Biochemist: The target is an SRPBCC domain-containing protein from Pseudomonadota.

Target sequence: MSDQTDPDSEIRREGRREHTADHVADQAPSLTIRRRLRASAAQVWAAWTQPEQLMRWMQPLGNTCVHAEADVRVGGRFRVVMHAPDGEVHDVSGRYLEVVPEQKLAFTWAWHTTPQRESRVTVRLHAEGEATLLTLTHERFFDEAARNSHHQGWTSALDLLAARFG

Starting minibinder: MTKLQKDLSAKYMLINTFQYNSFKFLEENGGEGAEEFKKAAIAILRAMRAERRKLQRAVDAEQ

A model of the two together, with the target as the first chain:
Amino acid sequence: MSDQTDPDSEIRREGRREHTADHVADQAPSLTIRRRLRASAAQVWAAWTQPEQLMRWMQPLGNTCVHAEADVRVGGRFRVVMHAPDGEVHDVSGRYLEVVPEQKLAFTWAWHTTPQRESRVTVRLHAEGEATLLTLTHERFFDEAARNSHHQGWTSALDLLAARFG
Amino acid sequence: MTKLQKDLSAKYMLINTFQYNSFKFLEENGGEGAEEFKKAAIAILRAMRAERRKLQRAVDAEQ
Repeated sequence: MSDQTDPDSEIRREGRREHTADHVADQAPSLTIRRRLRASAAQVWAAWTQPEQLMRWMQPLGNTCVHAEADVRVGGRFRVVMHAPDGEVHDVSGRYLEVVPEQKLAFTWAWHTTPQRESRVTVRLHAEGEATLLTLTHERFFDEAARNSHHQGWTSALDLLAARFG
Repeated sequence: MTKLQKDLSAKYMLINTFQYNSFKFLEENGGEGAEEFKKAAIAILRAMRAERRKLQRAVDAEQ
């Protein structure tokens, strides 16, 4: 028996969410981006898990990162706060689902303004000599527009990450 | 989703796309005129976000 709940209700204030949860989410939009980084897996891992390093590259689309937290353990929370050029505040947080040092980091992802739109990010690192293949998968997007917007954001941020390593 | 919910999602996407394209353009074109372009892009972003907030209130009112 399946119970379905629709966690993607857009209504955050006083709203009702009365949908049965379904364990099948295979139709939700997703994205995958791959980068070969001129850095060891340890260096890439540090860039994803140390707040001061996160702040240096999590600046997509001309945003400025003004705050980062990372309690990197299963169940630990992270938070990144960015300011858009027009002053809008983008505040994202989640919980770590998997932490395999230098190999895999998985976490939930929800913007403060839409906490019901929870998605999932998985970062996989494969060491190849002096370089690292990074594969980022982001899945369970609310709709195609969210997926496409995040693809642009991640592309910008990952270009900045790569630039840190030359 | 309702029509208003679809419109809200589309507005988020439009805002992000505009910001991305405008500031990628600024990264590549920092010469004369870039400051005026940046000011205009910021004003447009603010207007688009104001419209998005109005649409959010309409969506919230459906509940």

Every structure and binding outcome here is a computational prediction, not a measurement.

The first variant is Q5I/R49L. What do those binder residues touch, and how does it fare?

Structural biologist: Gln5 has no regular partner, while Arg49 lies against target Asp86 and Glu88 and forms a salt bridge with Asp86. The variant scores far below the start, and no reliable binding pose emerges. Leucine probably suits that acidic patch poorly, though the two mutations aren't separated.

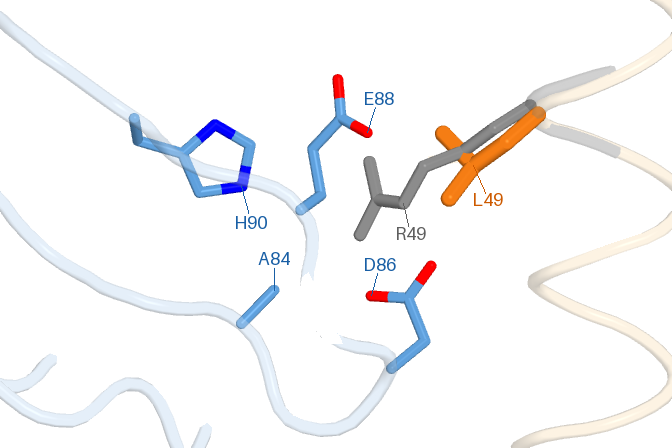
R49L laid onto the earlier pose, with the old side chain gray, the new one orange, and target residues, including Asp86 and Glu88, blue. Dashes in these pictures mark polar contacts in a single prediction; the text follows the consensus of the predictions, so the two can differ.

Biochemist: What about Q19L?

Structural biologist: Binder Gln19 hydrogen-bonds to target Asn63 and the Leu61 backbone, and rests against Leu61 and Pro85. Predicted affinity decreases. Leucine keeps the packing in a shifted pose, but its side chain cannot form hydrogen bonds, which likely explains the loss.

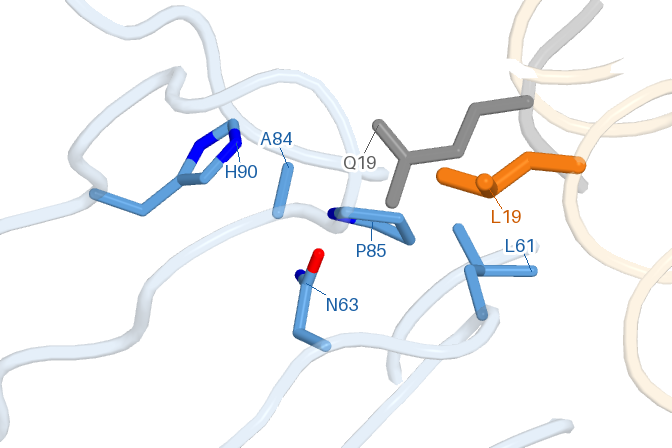
Q19L beside target Leu61, Asn63 and Pro85.

Biochemist: How does R49N do?

Structural biologist: It replaces the arginine paired with target Asp86, and scores about level with the start, which remains the running best. The binder repositions, with Asn49 hydrogen-bonding to Asp86 and touching target Glu88. Apparently a small polar group can stand in for the positive charge.

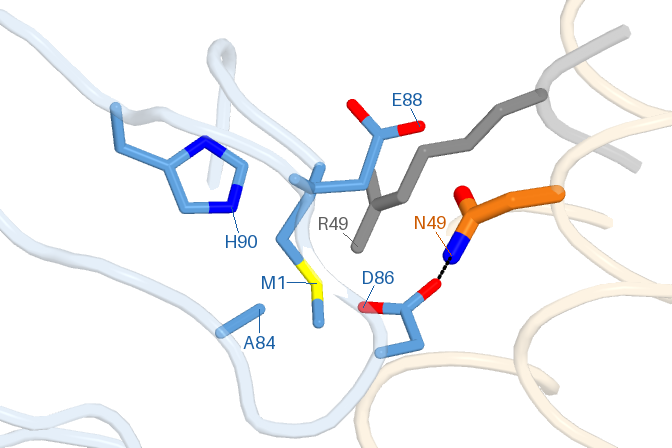
R49N near target Asp86, Glu88 and His90.

Biochemist: And Q19F/L45H?

Structural biologist: Binder Gln19 bonds to the target loop holding Leu61 and Asn63, and binder Leu45 sits against target Asp86. This variant is predicted to bind far more weakly, and its placement is uncertain. Losing the glutamine's hydrogen bonds may contribute, but either mutation could be responsible.

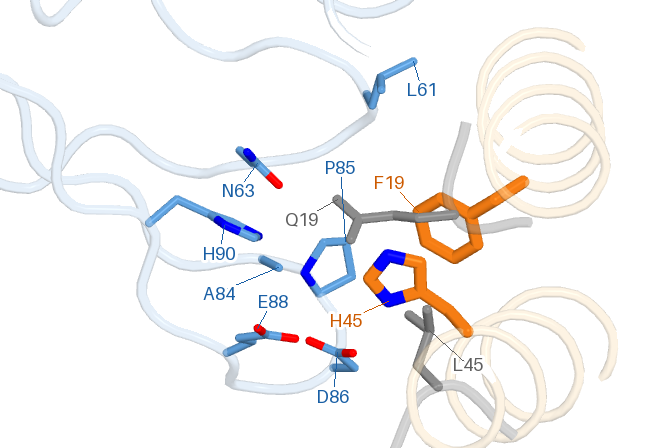
Q19F/L45H with target Leu61, Asn63, Pro85 and Asp86.

Biochemist: What happens with F23W?

Structural biologist: Phe23, on the binder's first helix, leans on target Pro85. Predicted affinity is essentially unchanged, so the mutation isn't kept. Tryptophan still meets Pro85. As the pose adjusts, binder Leu8 and Tyr12 reach target Ala145, while the second helix loses some packing on target Pro85 and Asp86. The gains and losses may cancel.

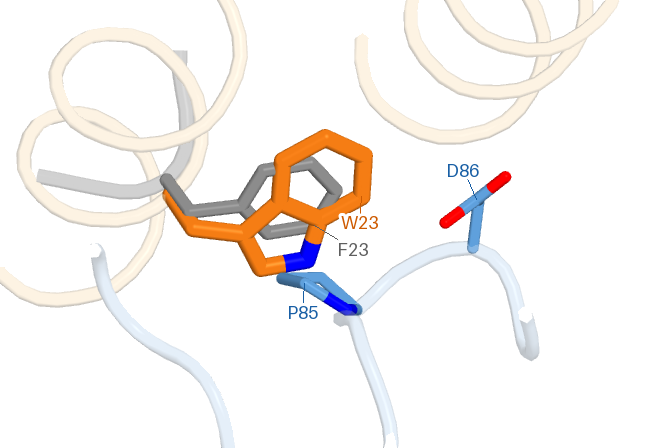
F23W by target Pro85 and Asp86, with the old binder laid onto the new pose.

Biochemist: What does M1Y/R49D do?

Structural biologist: Binder Met1 only grazes target Asp143, whereas Arg49 has its salt bridge to target Asp86. Predicted affinity decreases sharply, leaving no dependable pose. An aspartate facing target Asp86 and Glu88 would plausibly be repelled, though a contribution from the tyrosine can't be excluded.

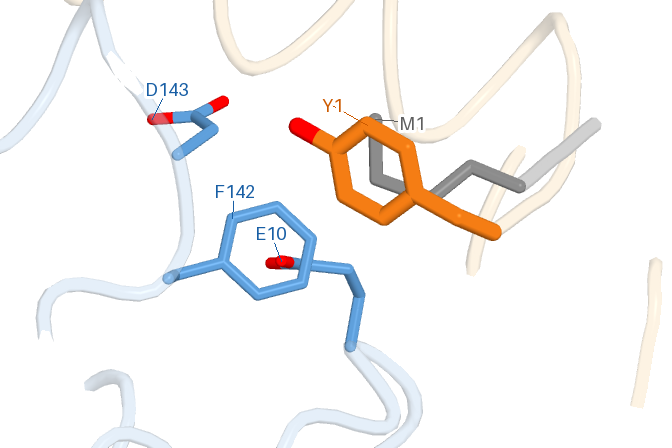
M1Y laid onto the earlier pose, near target Glu10, Phe142 and Asp143.

Biochemist: How about D7Q?

Structural biologist: Binder Asp7 has no consistent contact with the target. The variant scores about the same as the running best and is set aside. Glutamine finds no partner either, which fits a position outside the interface.

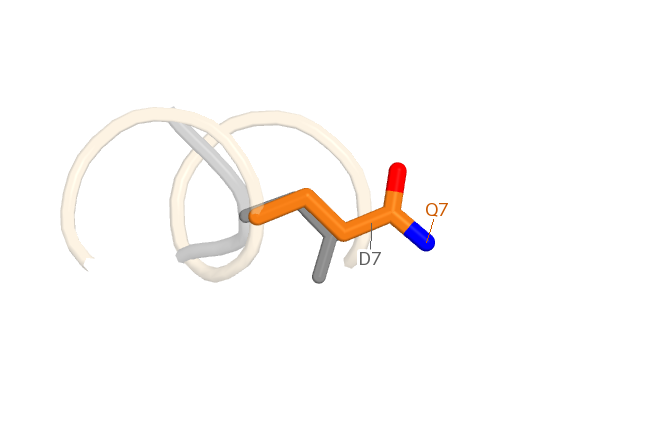
D7Q with the old binder laid onto the new pose and no target residue close enough to draw.

Biochemist: And N16M?

Structural biologist: Binder Asn16 lightly brushes target Leu61, Ser149 and Gln152. The variant is predicted to bind more weakly. Methionine does settle against Leu61, so an added hydrophobic contact is no guarantee of improvement. A small amide may be a better match for the nearby serine and glutamine.

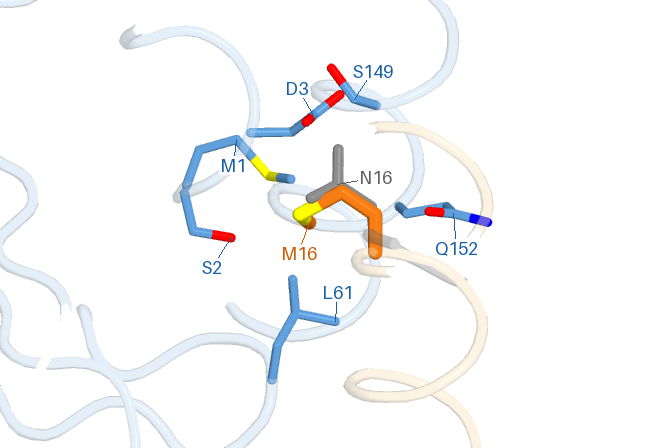
N16M among target Leu61, Ser149 and Gln152.

Biochemist: Where does R49H land?

Structural biologist: Here histidine replaces the arginine lying across target Asp86 and Glu88, and the variant scores far below the running best. In an altered pose, His49 hydrogen-bonds to Asp86 and touches Glu88, much as the tolerated asparagine does. The contacts therefore don't explain the gap; the rigid ring may simply fit less well.

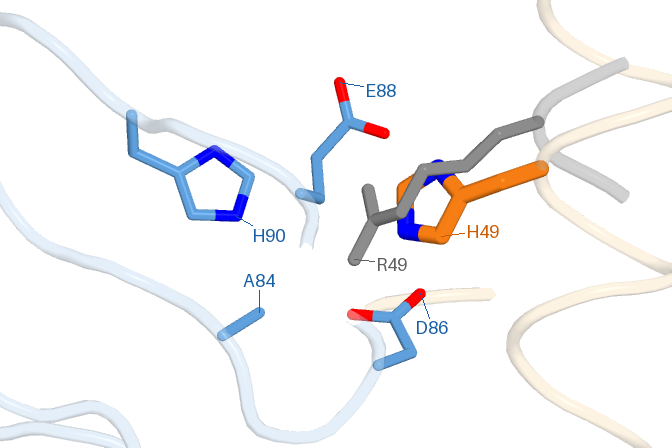
R49H beside target Asp86, Glu88 and His90.

Biochemist: What about R49M?

Structural biologist: The same salt bridge to target Asp86 is at stake. Predicted affinity decreases greatly, and the binder can't be placed with confidence. Methionine is long and flexible, but offers neither arginine's charge nor asparagine's hydrogen-bond donor, suggesting that reach alone is insufficient here.

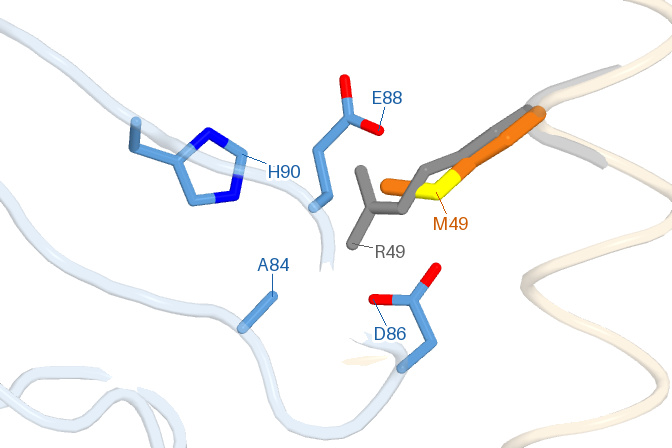
R49M laid onto the earlier pose, near target Asp86 and Glu88.

Biochemist: How does D60S/Q63Y compare?

Structural biologist: Asp60 and Gln63 sit at the binder's C-terminal end, without lasting target contacts. Predicted affinity holds about steady, and the start stays the running best. Neither new residue engages the target, although the pose moves and binder Ile42 loses its packing against target Pro85.

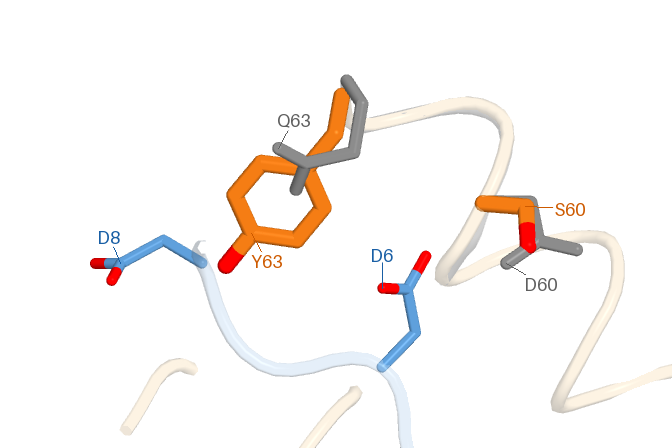
D60S/Q63Y with target Asp6 and Asp8, the old binder laid onto the new pose.

Biochemist: And E27K?

Structural biologist: Glu27, on the binder's first helix, has no regular target partner. The variant scores above the start and becomes the running best. Lys27 makes no stable contact either, but the binder shifts: its Leu8 and Tyr12 meet target Ala145, Tyr12 also meets target Ser149, and its Ile42 leaves target Pro85. F23W gains the same contacts without benefit, so they are an incomplete explanation. Swapping a negative charge for a positive one may suit this acidic site at longer range.

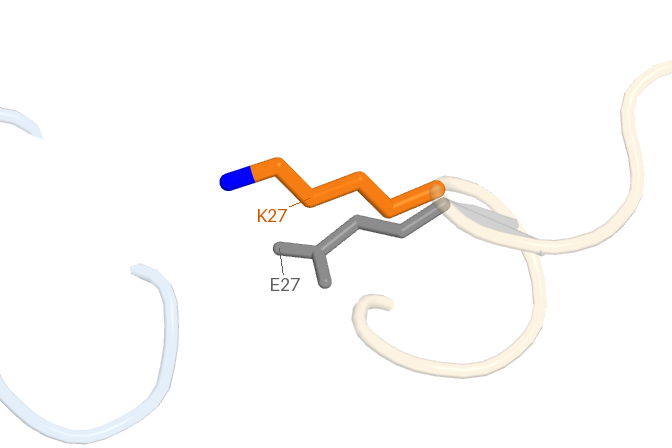
E27K with the old binder laid onto the new pose and no target residue within drawing distance.

Biochemist: With E27K carried forward, what does D7R/M13L do?

Structural biologist: Binder Asp7 still has no partner. Met13, in this design, packs against target Asn148 and Gln152, and its backbone hydrogen-bonds to Gln152. Predicted affinity increases, so both mutations join the running best.

In the new pose, binder Leu13 nestles against Ala145, Asn148 and Ser149 on the target helix. Binder Ser9 gains a hydrogen bond to target Asp143, and binder Asn16 bonds to the backbone of target Ser149, while some packing near the binder's N-terminus is lost. Leucine may seat the helices together more snugly. Binder Arg7 makes no persistent contact but could help through charge, so neither mutation gets sole credit.

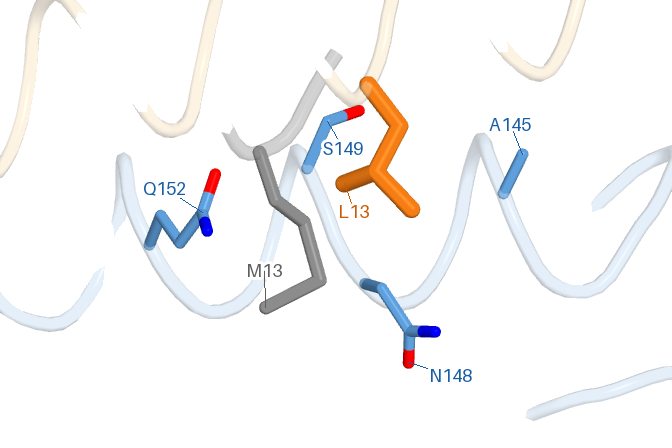
M13L with target Ala145, Asn148, Ser149 and Gln152.

Biochemist: On that background, how does Q19F fare alone?

Structural biologist: Binder Gln19 still touches target Leu61 and hydrogen-bonds to its backbone and to Asn63. The variant is predicted to bind much more weakly, with no trustworthy pose. Like leucine, phenylalanine cannot supply those bonds, and its bulk may also crowd the loop.

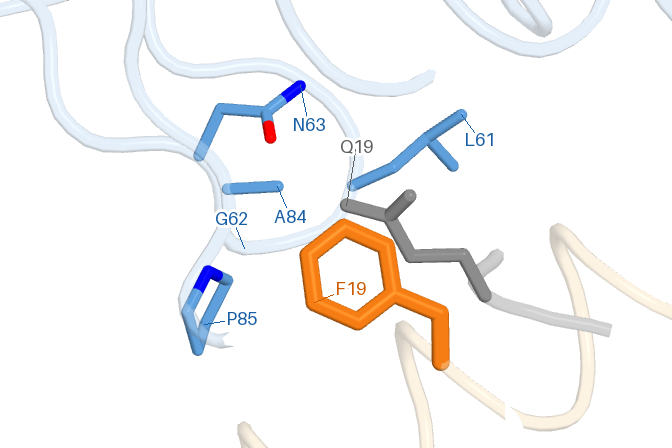
Q19F beside target Leu61, Gly62 and Asn63.

Biochemist: What about R49K/R52M?

Structural biologist: Binder Arg49 and Arg52 form salt bridges with target Asp86 and Glu88, respectively. This pair scores below the running best. Lys49 bridges to both acids, but Met52 has no steady partner, and as the pose changes, binder Leu13 leaves target Ala145 and Ser149. Losing the charge at position 52 is a plausible cause, although the lysine could share the blame.

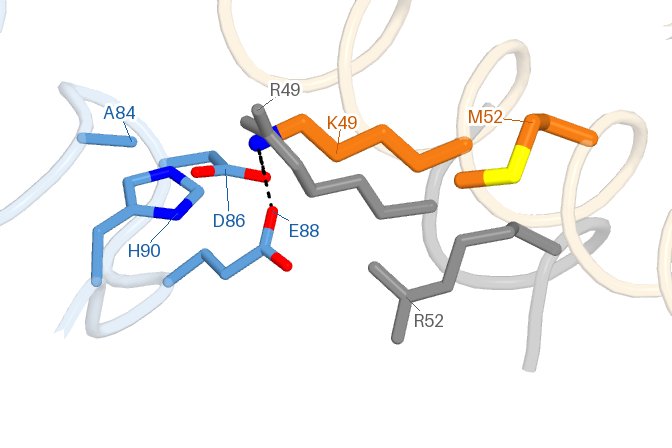
R49K/R52M near target Asp86, Glu88 and His90.

Biochemist: And L13Q?

Structural biologist: Binder Leu13 rests on target Ala145, Asn148 and Ser149. With glutamine, predicted affinity decreases. Gln13 instead packs against target Gln152 and bonds to it through its own backbone, and binder Ser9 loses its hydrogen bond to target Asp143. A compact hydrophobic side chain seems to hold the helix in a more favorable position.

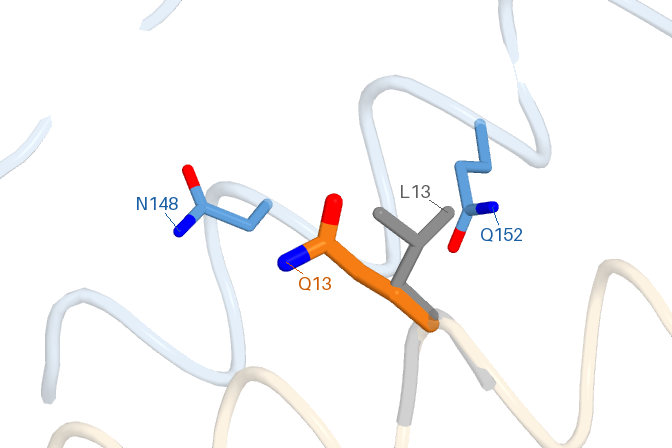
L13Q by target Asn148 and Gln152, with the old binder laid onto the new pose.

Biochemist: How does L13H/R46K turn out?

Structural biologist: It changes that same leucine on the target helix, along with binder Arg46, which only skims target Asp86. The variant is predicted to bind more weakly. His13 touches and hydrogen-bonds to target Gln152, and Lys46 packs against Asp86, but the hydrogen bonds to target Asp143 and the Ser149 backbone disappear. The resemblance to L13Q points toward position 13, without isolating it.

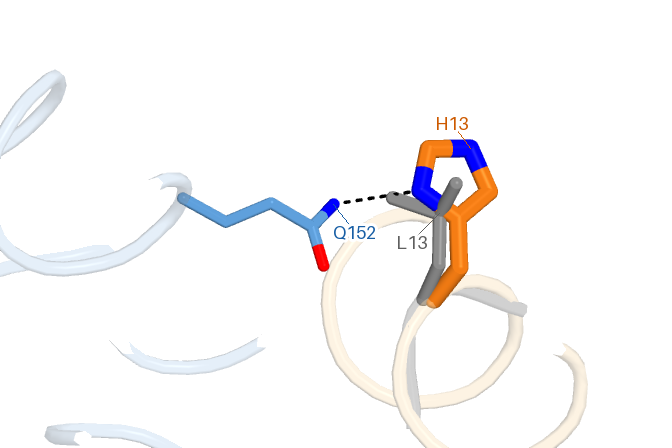
L13H beside target Gln152, with the old binder laid onto the new pose.

Biochemist: What happens with T17N?

Structural biologist: Binder Thr17 hydrogen-bonds to target Gln152 through both its backbone and its side chain. The variant scores below the running best. Asn17 keeps a side-chain bond but loses the backbone one, and binder Leu13 slips off target Ala145 and Ser149. Threonine's shorter reach may set a better spacing between the helices.

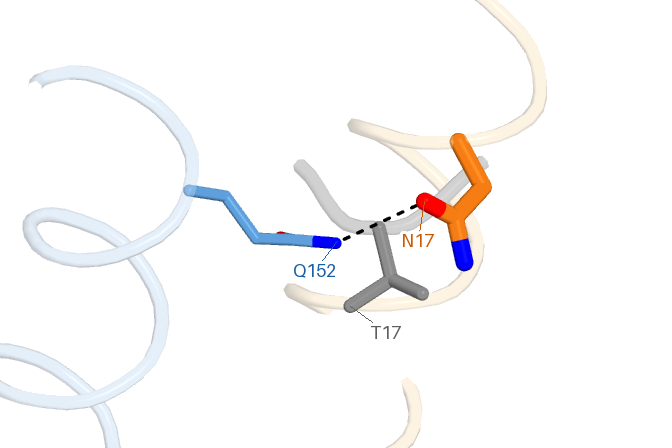
T17N next to target Gln152.

Biochemist: And S9Y/R49F?

Structural biologist: Binder Ser9 hydrogen-bonds to target Asp143, and binder Arg49 pairs with target Asp86. Predicted affinity decreases steeply, and no convincing pose is found. Each mutation puts a bulky ring where a polar group meets a carboxylate, so either or both could be at fault.

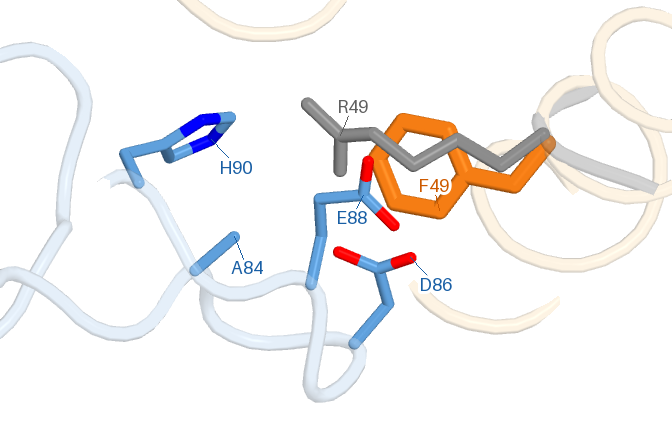
R49F laid onto the earlier pose, near target Asp86, Glu88 and His90.

Biochemist: Which design is best overall?

Structural biologist: The one carrying D7R/M13L/E27K. It is predicted to bind far more tightly than the start, with a confidently modelled interface.

Its sequence is: MTKLQKRLSAKYLLINTFQYNSFKFLKENGGEGAEEFKKAAIAILRAMRAERRKLQRAVDAEQ

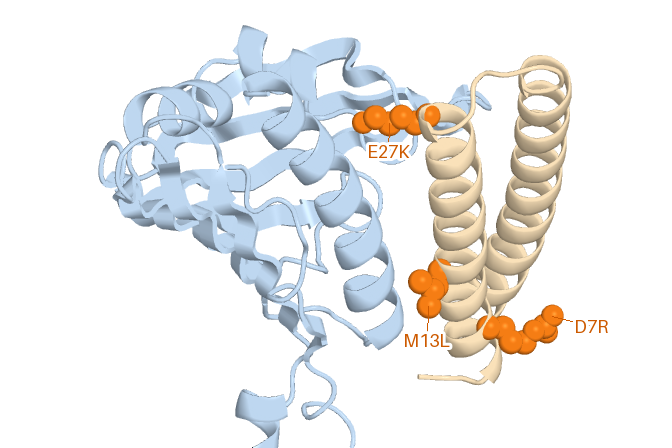
The whole final complex, with the target pale blue, the binder pale orange and the side chains changed by D7R/M13L/E27K as orange spheres.

Biochemist: So what does this target want from a binder?

Structural biologist: Along the target helix, the predictions favor leucine at binder position 13, flanked by small polar residues: Ser9 for target Asp143, Asn16 for target Ser149 and Gln152, and Thr17 for Gln152. At the target's Leu61 to Asn63 loop, they favor a hydrogen-bonding glutamine at position 19. The binder's aromatic Tyr20 and Phe23 pack alongside it, with tryptophan tolerated at 23.

On the binder's second helix, Ile42 and Leu45 provide packing around target Pro85 and Asp86, while Arg49, Arg52 and Arg53 supply positive charge for the acidic patch of target Asp86 and Glu88. Asparagine is tolerated at 49, and replacing acids with basic residues outside the contact surface may help too.

The predictions argue against hydrophobic replacements at binder positions 16, 19 and 49, histidine at 49, glutamine at 13 and asparagine at 17. An acid at 49, histidine at 13 and loss of the charge at 52 also look unfavorable, though that evidence comes only from paired mutations.